# Mutating an antibody against a DUF4258 protein

The target is a DUF4258 domain-containing protein from Acidithiobacillus: MTIRGIAESTLDAVLRNPGQIVTVKNGLVAYQSVVFSDTGPNMLIRVIVTHGELPLRVVTVYQTSKITKYWRAS

The starting antibody Fv, numbered sequentially along each chain: VH: EVQLQQSGAELVRPGASVKLSCTASGFTFTKSFSHWVKQRPEQGLEWIGRINLEKGITRYAPKFQDKATITADTSSNTAYLQLSSLTSEDTAVYYCTRTPIFKDSGMDYWGQGTTLTVSS VL: DIQMTQTTSSLSASLGDRVTISCRASQDIDDHLNWYQQKPDGTVKLLIYYADNLESGVPSRFSGSGSGTDYSLTISNLEQEDIATYFCQQYYSLPFTFGGGTKVEIK

Structure prediction before any mutation:
Amino acid sequence: MTIRGIAESTLDAVLRNPGQIVTVKNGLVAYQSVVFSDTGPNMLIRVIVTHGELPLRVVTVYQTSKITKYWRAS
Amino acid sequence: EVQLQQSGAELVRPGASVKLSCTASGFTFTKSFSHWVKQRPEQGLEWIGRINLEKGITRYAPKFQDKATITADTSSNTAYLQLSSLTSEDTAVYYCTRTPIFKDSGMDYWGQGTTLTVSS
Amino acid sequence: DIQMTQTTSSLSASLGDRVTISCRASQDIDDHLNWYQQKPDGTVKLLIYYADNLESGVPSRFSGSGSGTDYSLTISNLEQEDIATYFCQQYYSLPFTFGGGTKVEIK
């Protein structure tokens, strides 16, 4: 995938082995991982998917340098 | 309590190499970046580079690419800065610092600094 | 490289004063800016990250503001322990770069 500059292999890696899975809102969860950058700040990749059904359906994908805002400490 | 304890002051001759150390305690060493920062009064603070201690990947500022080598020994929680082909321009205080890998921020803890003097 | 400029190298203020330290980036850094305090003994602490987020354990009299290329650190009520040099630093792109520092003294 090249959506918002995110490679498809990165998307697949986050979905297969997320760093965290967190609730976003009813029916949606975020599969998320920190990815380290060669050129800039570290980024949190967030894959927003539908909760409760298989196969998982990707609603949106984005990345953010605001890791502390979204990363759950526990 | 997070601590970064740096090795003592060094006096070395031009052309030599030196290896500075920084021993970490009070946090999970491998879940962090270790950075090195050079301070000279007229040049201010300069970021030398960092090592991702989880992945073993290093990145350097271009100015230091051929001067500095950053390594680590995770069994002793110690990061190292090796400086080669020393000149008077390498005379400075060198700080080690850290950033947790799950934090979006700067260097939240700094060592006490190591003074390096390169003198003929 | 992104150049960080602190045009005021030294300032003097009275205890209790509101002090503002400015920092300008040579390009838009999208709030990827930290502030550090270096005490006279060389001790360095992170004060503010991501332009306006107060680091844990830092007194609430410190605050950050700004966006784009222009950022500021404010000390709302200057105390004796705030005598130090303050550095901004961008982390928008490698290499990370620092401003030249602003030394705060009590007059």

All structures and outcomes here are computed rather than measured, so real binding may differ.

## Design 1: VH R59N and VL Y91W

Problem: Should this variant be considered a downgrade from the starting antibody?

Solution: No, it is a predicted upgrade and becomes the incumbent, the best design so far. In CDR-H2, VH Asn59 replaces arginine's salt bridge to target Asp38 with a hydrogen bond. In CDR-L3, the larger ring of VL Trp91 keeps target Pro41 and also reaches Ser65, to which VL Tyr50 gains a hydrogen bond. Either mutation could be responsible.

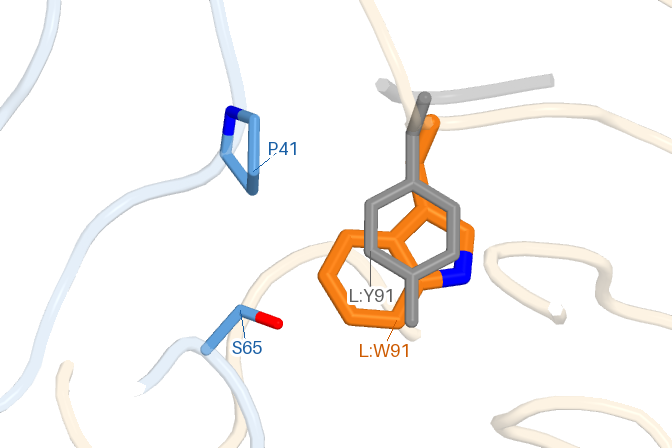
VL Y91W beside target Pro41 and Ser65, with the old side chain gray, the new one orange and the target blue. Only one of the repeated predictions is pictured each time, with dashes for its possible hydrogen bonds; the text follows the consensus of the predictions, so the two can differ.

## Design 2: VH F33Y and VH D104E

Problem: Would you expect these mutations to destabilise the complex?

Solution: No, the model expects stabilisation, and both carry forward. In CDR-H1, VH Tyr33 gives up target Phe36 but hydrogen-bonds to Asn42, plausibly through its added hydroxyl. In CDR-H3, VH Asp104 only rested against target Ile67. The longer glutamate lies against Lys66 and Thr68, hydrogen-bonding to Thr68 and the backbone of Ile67 and Thr68.

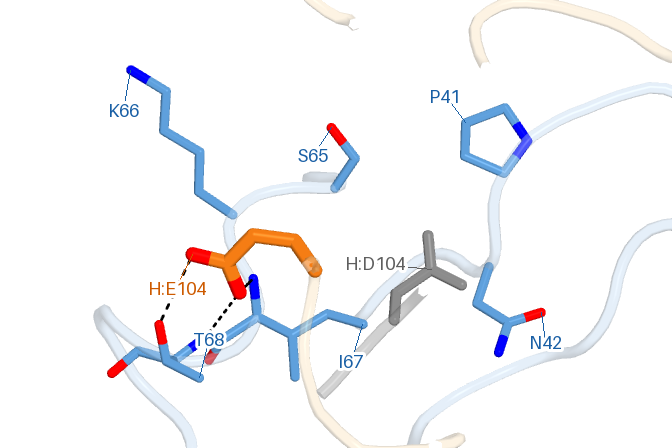
VH D104E with target Lys66, Ile67 and Thr68.

## Design 3: VH E104Q and VL L94D

Problem: Is this pair expected to enhance or reduce affinity?

Solution: It is expected to reduce it sharply, and no reliable pose emerges. Glutamine removes the charge from VH Glu104's hydrogen-bond network. VL Leu94, in CDR-L3, lay against target Asp38 and Thr39, so an aspartate there may repel Asp38.

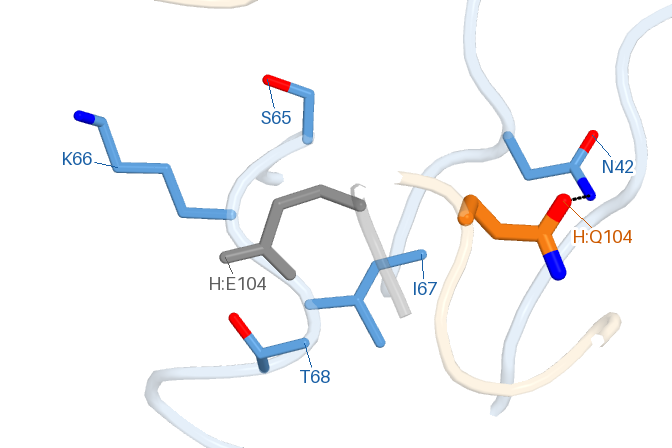
VH E104Q near target Lys66, Ile67 and Thr68.

## Design 4: VL W91K and VL L94K

Problem: Is the binder improved by these lysines?

Solution: It appears not; predicted binding is much worse, and the docking is uncertain. VL Trp91 covered target Pro41 and Ser65, while VL Leu94 touched Asp38 and Thr39. Flexible, charged side chains probably replace that packing poorly, even with an acid nearby.

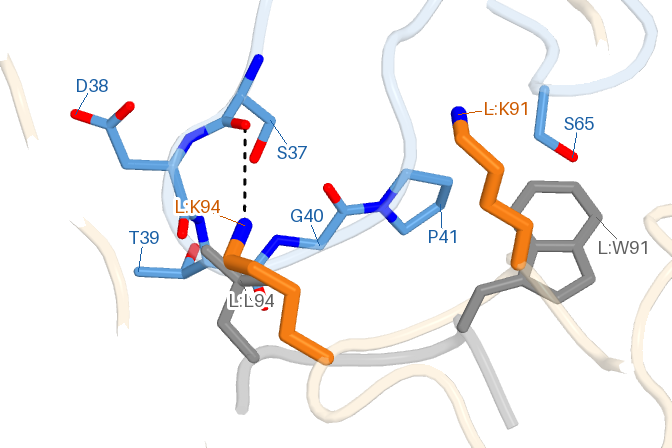
VL W91K and L94K with target Asp38, Thr39, Pro41 and Ser65.

## Design 5: VH N59W and VH F102S

Problem: Is this variant a step down from the incumbent?

Solution: Yes, a large predicted downgrade, without a trustworthy pose. Tryptophan puts bulk where VH Asn59 hydrogen-bonded to target Asp38. Serine removes the CDR-H3 ring that VH Phe102 set against target Val34 and Trp71. Either could be costly.

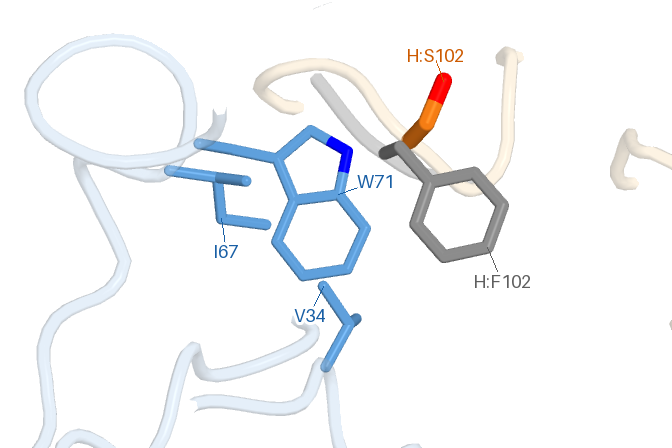
VH F102S laid onto the earlier pose, with target Val34, Ile67 and Trp71.

## Design 6: VL W91E

Problem: Would you expect W91E to destabilise the complex?

Solution: Yes, severely, according to the model, which cannot place the antibody with confidence. This mutation stands alone, suggesting that target Pro41 and Ser65 suit tryptophan's broad ring far better than a carboxylate.

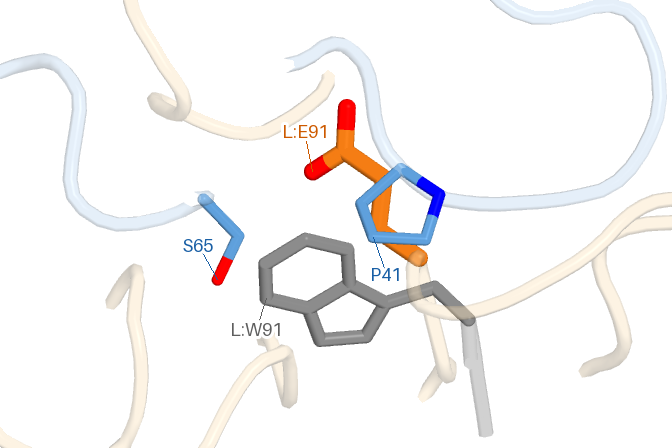
VL W91E beside target Pro41 and Ser65.

## Design 7: VH N59R

Problem: Is restoring the arginine likely to raise or lower affinity?

Solution: It is predicted to lower it greatly. VH Arg59 touches target Asp38 and hydrogen-bonds to its backbone, but the original salt bridge does not return. VH Tyr33 and Asn52 gain target Phe36, while VH Lys103 loses Thr68, VL His32 loses Pro41 and VL Leu94 loses Asp38. The long side chain may unsettle an interface that asparagine fits.

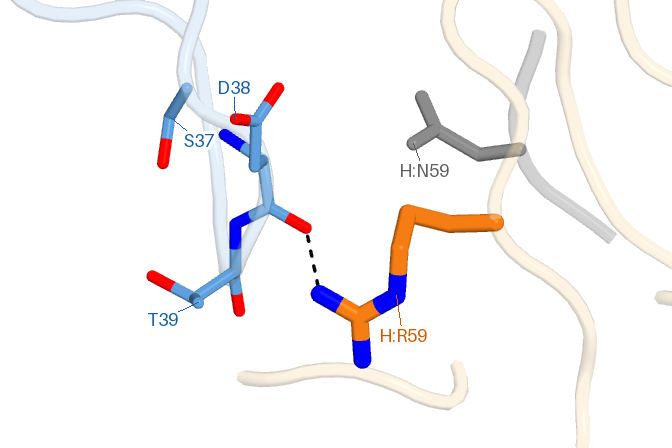
VH N59R with target Ser37, Asp38 and Thr39.

## Design 8: VL Y50I

Problem: Does Y50I improve the binder?

Solution: Apparently not; modelled binding falls steeply, with no dependable pose. VL Tyr50, in CDR-L2, hydrogen-bonded to target Ser65 and lay against Ser65 and Lys66. Isoleucine has neither the hydroxyl nor the flat ring that probably made this possible.

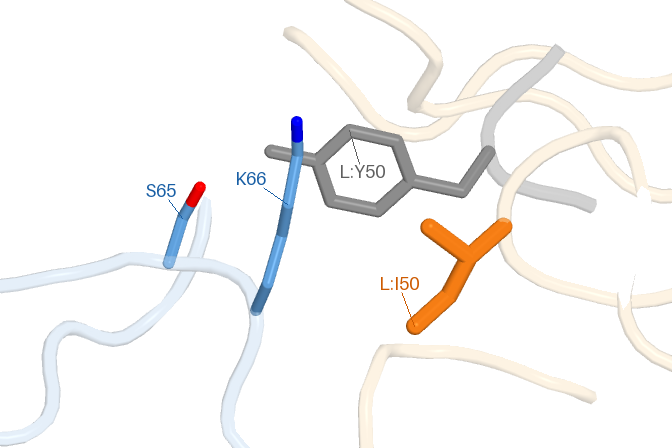
VL Y50I beside target Ser65 and Lys66.

## Design 9: VH I101T and VL Y50S

Problem: Should we count this variant as a downgrade?

Solution: Yes, it is a predicted downgrade. In CDR-H3, VH Thr101 still meets target Phe36 but lacks isoleucine's backbone hydrogen bond with Asn42. VL Ser50 loses target Ser65 and only grazes Lys66, so a hydroxyl without tyrosine's reach seems insufficient. VH Glu54 picks up target Phe36, while VH Phe102 loses Val34.

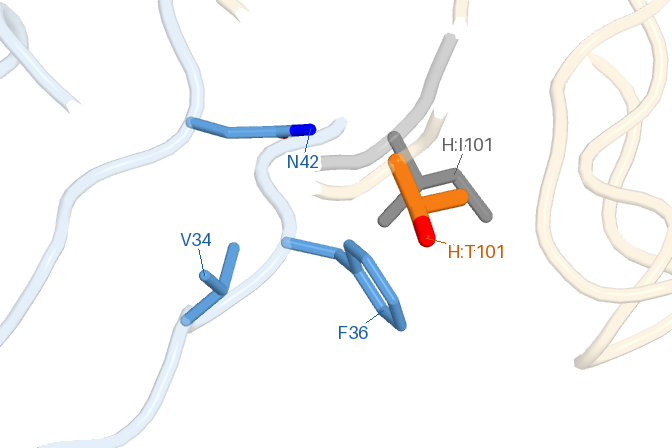
VH I101T with target Val34, Phe36 and Asn42.

## Design 10: VH I101L

Problem: Would you expect I101L to destabilise the complex?

Solution: No, the complex is predicted to be more stable, making this the incumbent. VH Leu101 keeps target Phe36, and VH Phe102 now reaches it too. The backbone hydrogen bond with target Asn42 goes, as does VH Tyr33's packing there. Moving the side chain's branch outward may let both hydrophobic residues fit around Phe36.

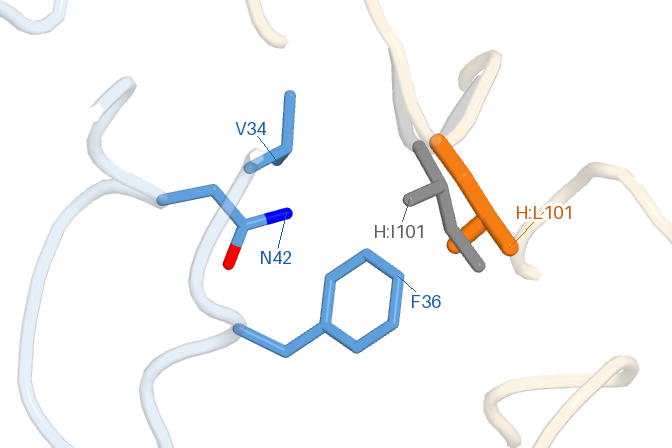
VH I101L with target Val34, Phe36 and Asn42.

## Design 11: VH Y33N and VL L94W

Problem: Is this pair expected to enhance or reduce affinity?

Solution: A large reduction is expected, and the binding mode is unresolved. Asparagine may be too short to preserve VH Tyr33's hydrogen bond to target Asn42. Tryptophan may crowd VL Leu94's place beside target Asp38 and Thr39.

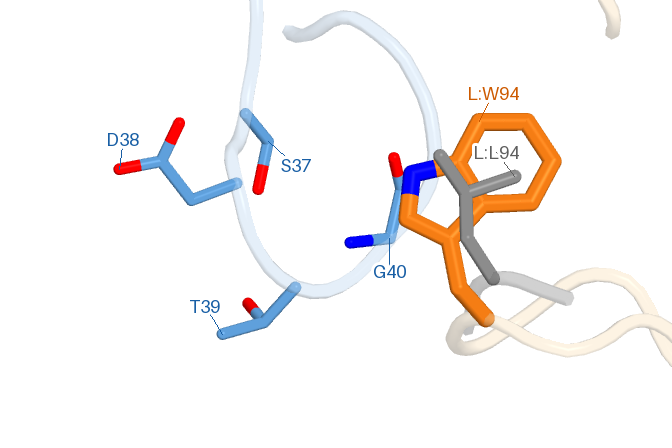
VL L94W along target Ser37 to Gly40.

## Design 12: VL L94V

Problem: Is the binder improved by L94V?

Solution: It appears not; predicted binding is about the same, so the incumbent stays. VL Val94 loses target Asp38 but keeps the packing and backbone-to-backbone hydrogen bond with Thr39. VH Tyr33, Glu54 and Asn59 gain contact with target Asn42, Phe36 and Asp38, respectively. A modest aliphatic side chain seems sufficient here.

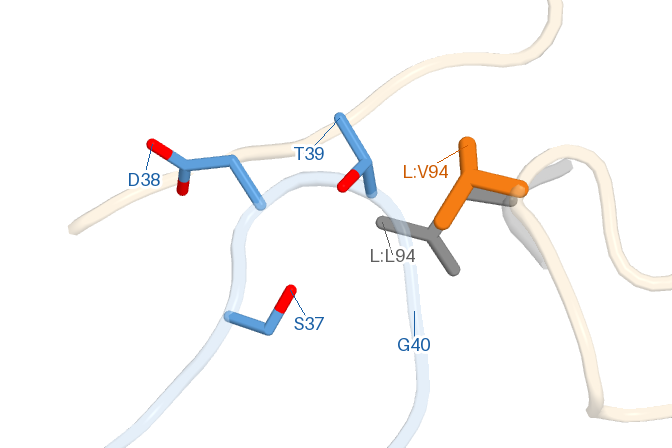
VL L94V along target Ser37 to Gly40.

## Design 13: VH N52Y and VH L101D

Problem: Does this variant fall below the incumbent?

Solution: Yes, far below in the prediction. In CDR-H2, VH Tyr52 settles against target Phe36, which asparagine only brushed, and VH Tyr33 and Ile57 join it. VH Asp101, however, loses leucine's hold on Phe36 and finds no stable partner. A charge probably suits that aromatic surface poorly, though the pair's effects cannot be separated.

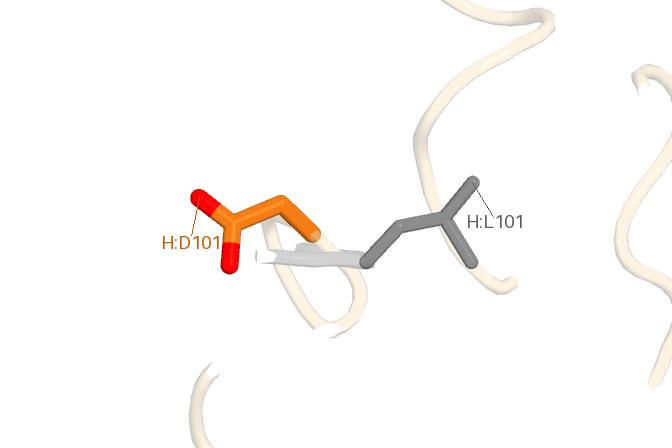
VH L101D, with the old binder laid onto the new pose and no target residue near enough to draw.

## Design 14: VH F102E and VH E104L

Problem: Would these mutations destabilise the complex?

Solution: Yes, the predicted loss is large, and no convincing pose remains. VH Glu102 brings charge to the site where phenylalanine met target Val34, Phe36 and Trp71. VH Leu104 cannot make glutamate's side-chain hydrogen bonds to target Ile67 and Thr68. Both look chemically mismatched.

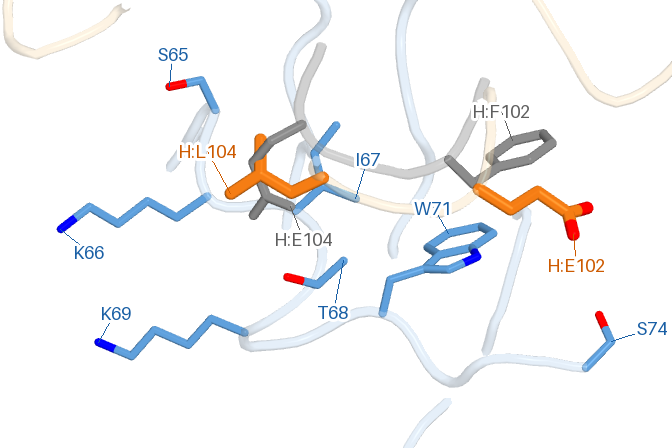
VH F102E and E104L laid onto the earlier pose, with target Ser65 to Lys69, Trp71 and Ser74.

## Design 15: VH I57W and VH F102I

Problem: Is this pair likely to raise or lower affinity?

Solution: It is expected to lower it substantially. In CDR-H2, VH Trp57 meets target Phe36, whereas isoleucine hardly reached Asp38. VH Ile102 retains target Val34 and Trp71 but loses Phe36, and VL Trp91 loses Ser65. VH Tyr33 and Leu101 regain their earlier contacts with target Asn42. These mixed changes do not explain so large a drop.

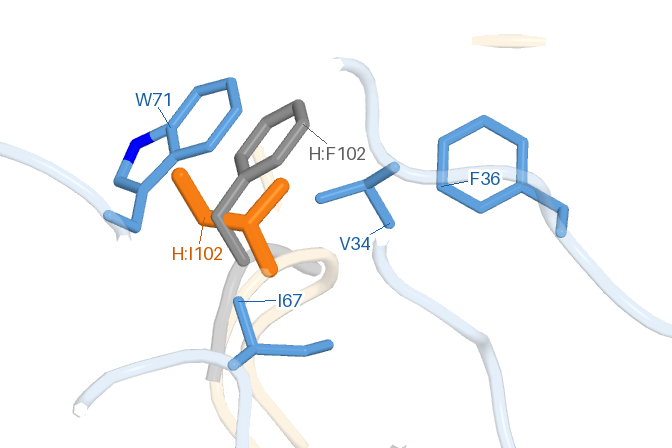
VH F102I with target Val34, Phe36, Ile67 and Trp71.

## Design 16: VH E54D and VH L101S

Problem: Do these mutations improve the binder?

Solution: It appears not; computed binding is much worse. VH position 54, in CDR-H2, only skims target Phe36 with either acid, and VH Ser101 still touches Phe36. The contacts leave this unexplained, although serine offers far less nonpolar surface than leucine.

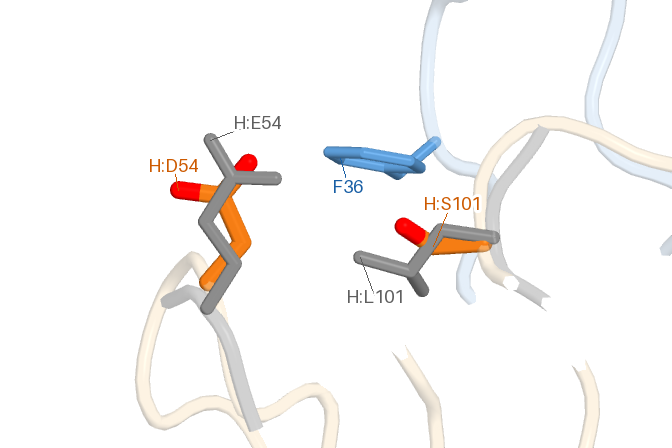
VH E54D and L101S around target Phe36.

## Design 17: VH Y33R

Problem: Should Y33R be considered a downgrade?

Solution: Yes, a major predicted downgrade, with the antibody's placement uncertain. VH Tyr33 hydrogen-bonded to target Asn42. Arginine can donate hydrogen bonds too, but its charge and flexibility probably substitute poorly for a rigid ring.

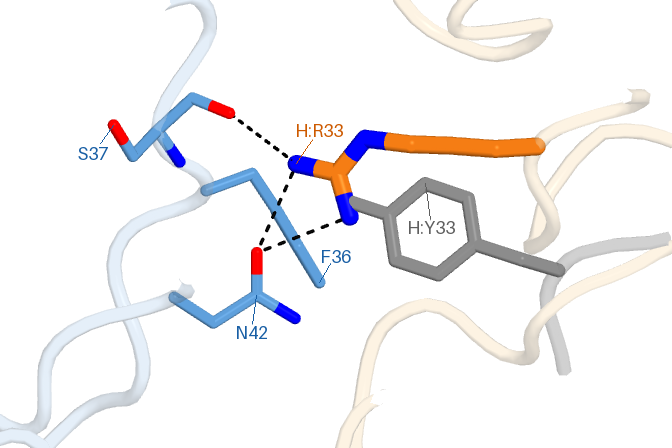
VH Y33R with target Phe36, Ser37 and Asn42.

## The best design

Design 10 is the best overall, carrying VH F33Y, R59N, I101L and D104E with VL Y91W. It is predicted to bind far better than the starting antibody, with a confidently modelled interface.

Its sequence is: VH: EVQLQQSGAELVRPGASVKLSCTASGFTFTKSYSHWVKQRPEQGLEWIGRINLEKGITNYAPKFQDKATITADTSSNTAYLQLSSLTSEDTAVYYCTRTPLFKESGMDYWGQGTTLTVSS VL: DIQMTQTTSSLSASLGDRVTISCRASQDIDDHLNWYQQKPDGTVKLLIYYADNLESGVPSRFSGSGSGTDYSLTISNLEQEDIATYFCQQWYSLPFTFGGGTKVEIK

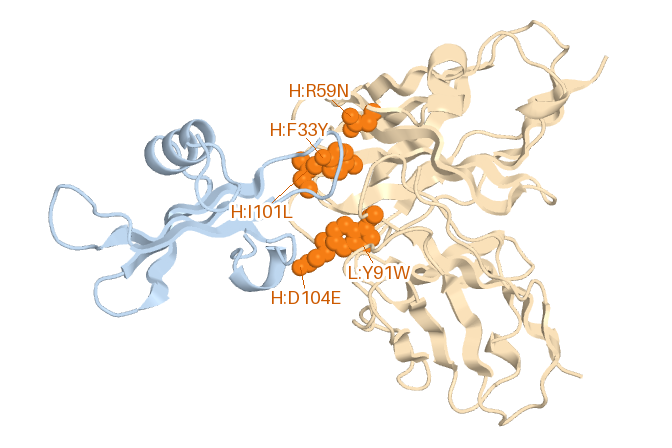
The final complex, with the target pale blue, the binder pale orange and mutated side chains as orange spheres.

## What this target wants

The predictions favor hydrophobic side chains against target Val34, Phe36 and Trp71, supplied by VH Leu101 and Phe102, with VH Lys55 also touching Phe36.

Along the target's Ser37 to Asn42 loop, they favor well-placed hydrogen bonds: VH Arg50 to the Ser37 backbone, VH Asn59 to Asp38 and VH Tyr33 to Asn42. Leucine or valine serves at VL 94, whose backbone pairs with target Thr39.

Around target Pro41, Ser65 and Lys66, the model prefers the rings of VL Trp91 and Tyr50, accompanied by VL His32. At target Ile67 and Thr68, it favors the reach and carboxylate of VH Glu104.

Single mutations argue against arginine at VH 33 or 59, glutamate at VL 91 and isoleucine at VL 50. Paired mutations suggest, less firmly, avoiding polar residues at VH 101 and 102, a neutral VH 104, and charge or bulk at VL 94.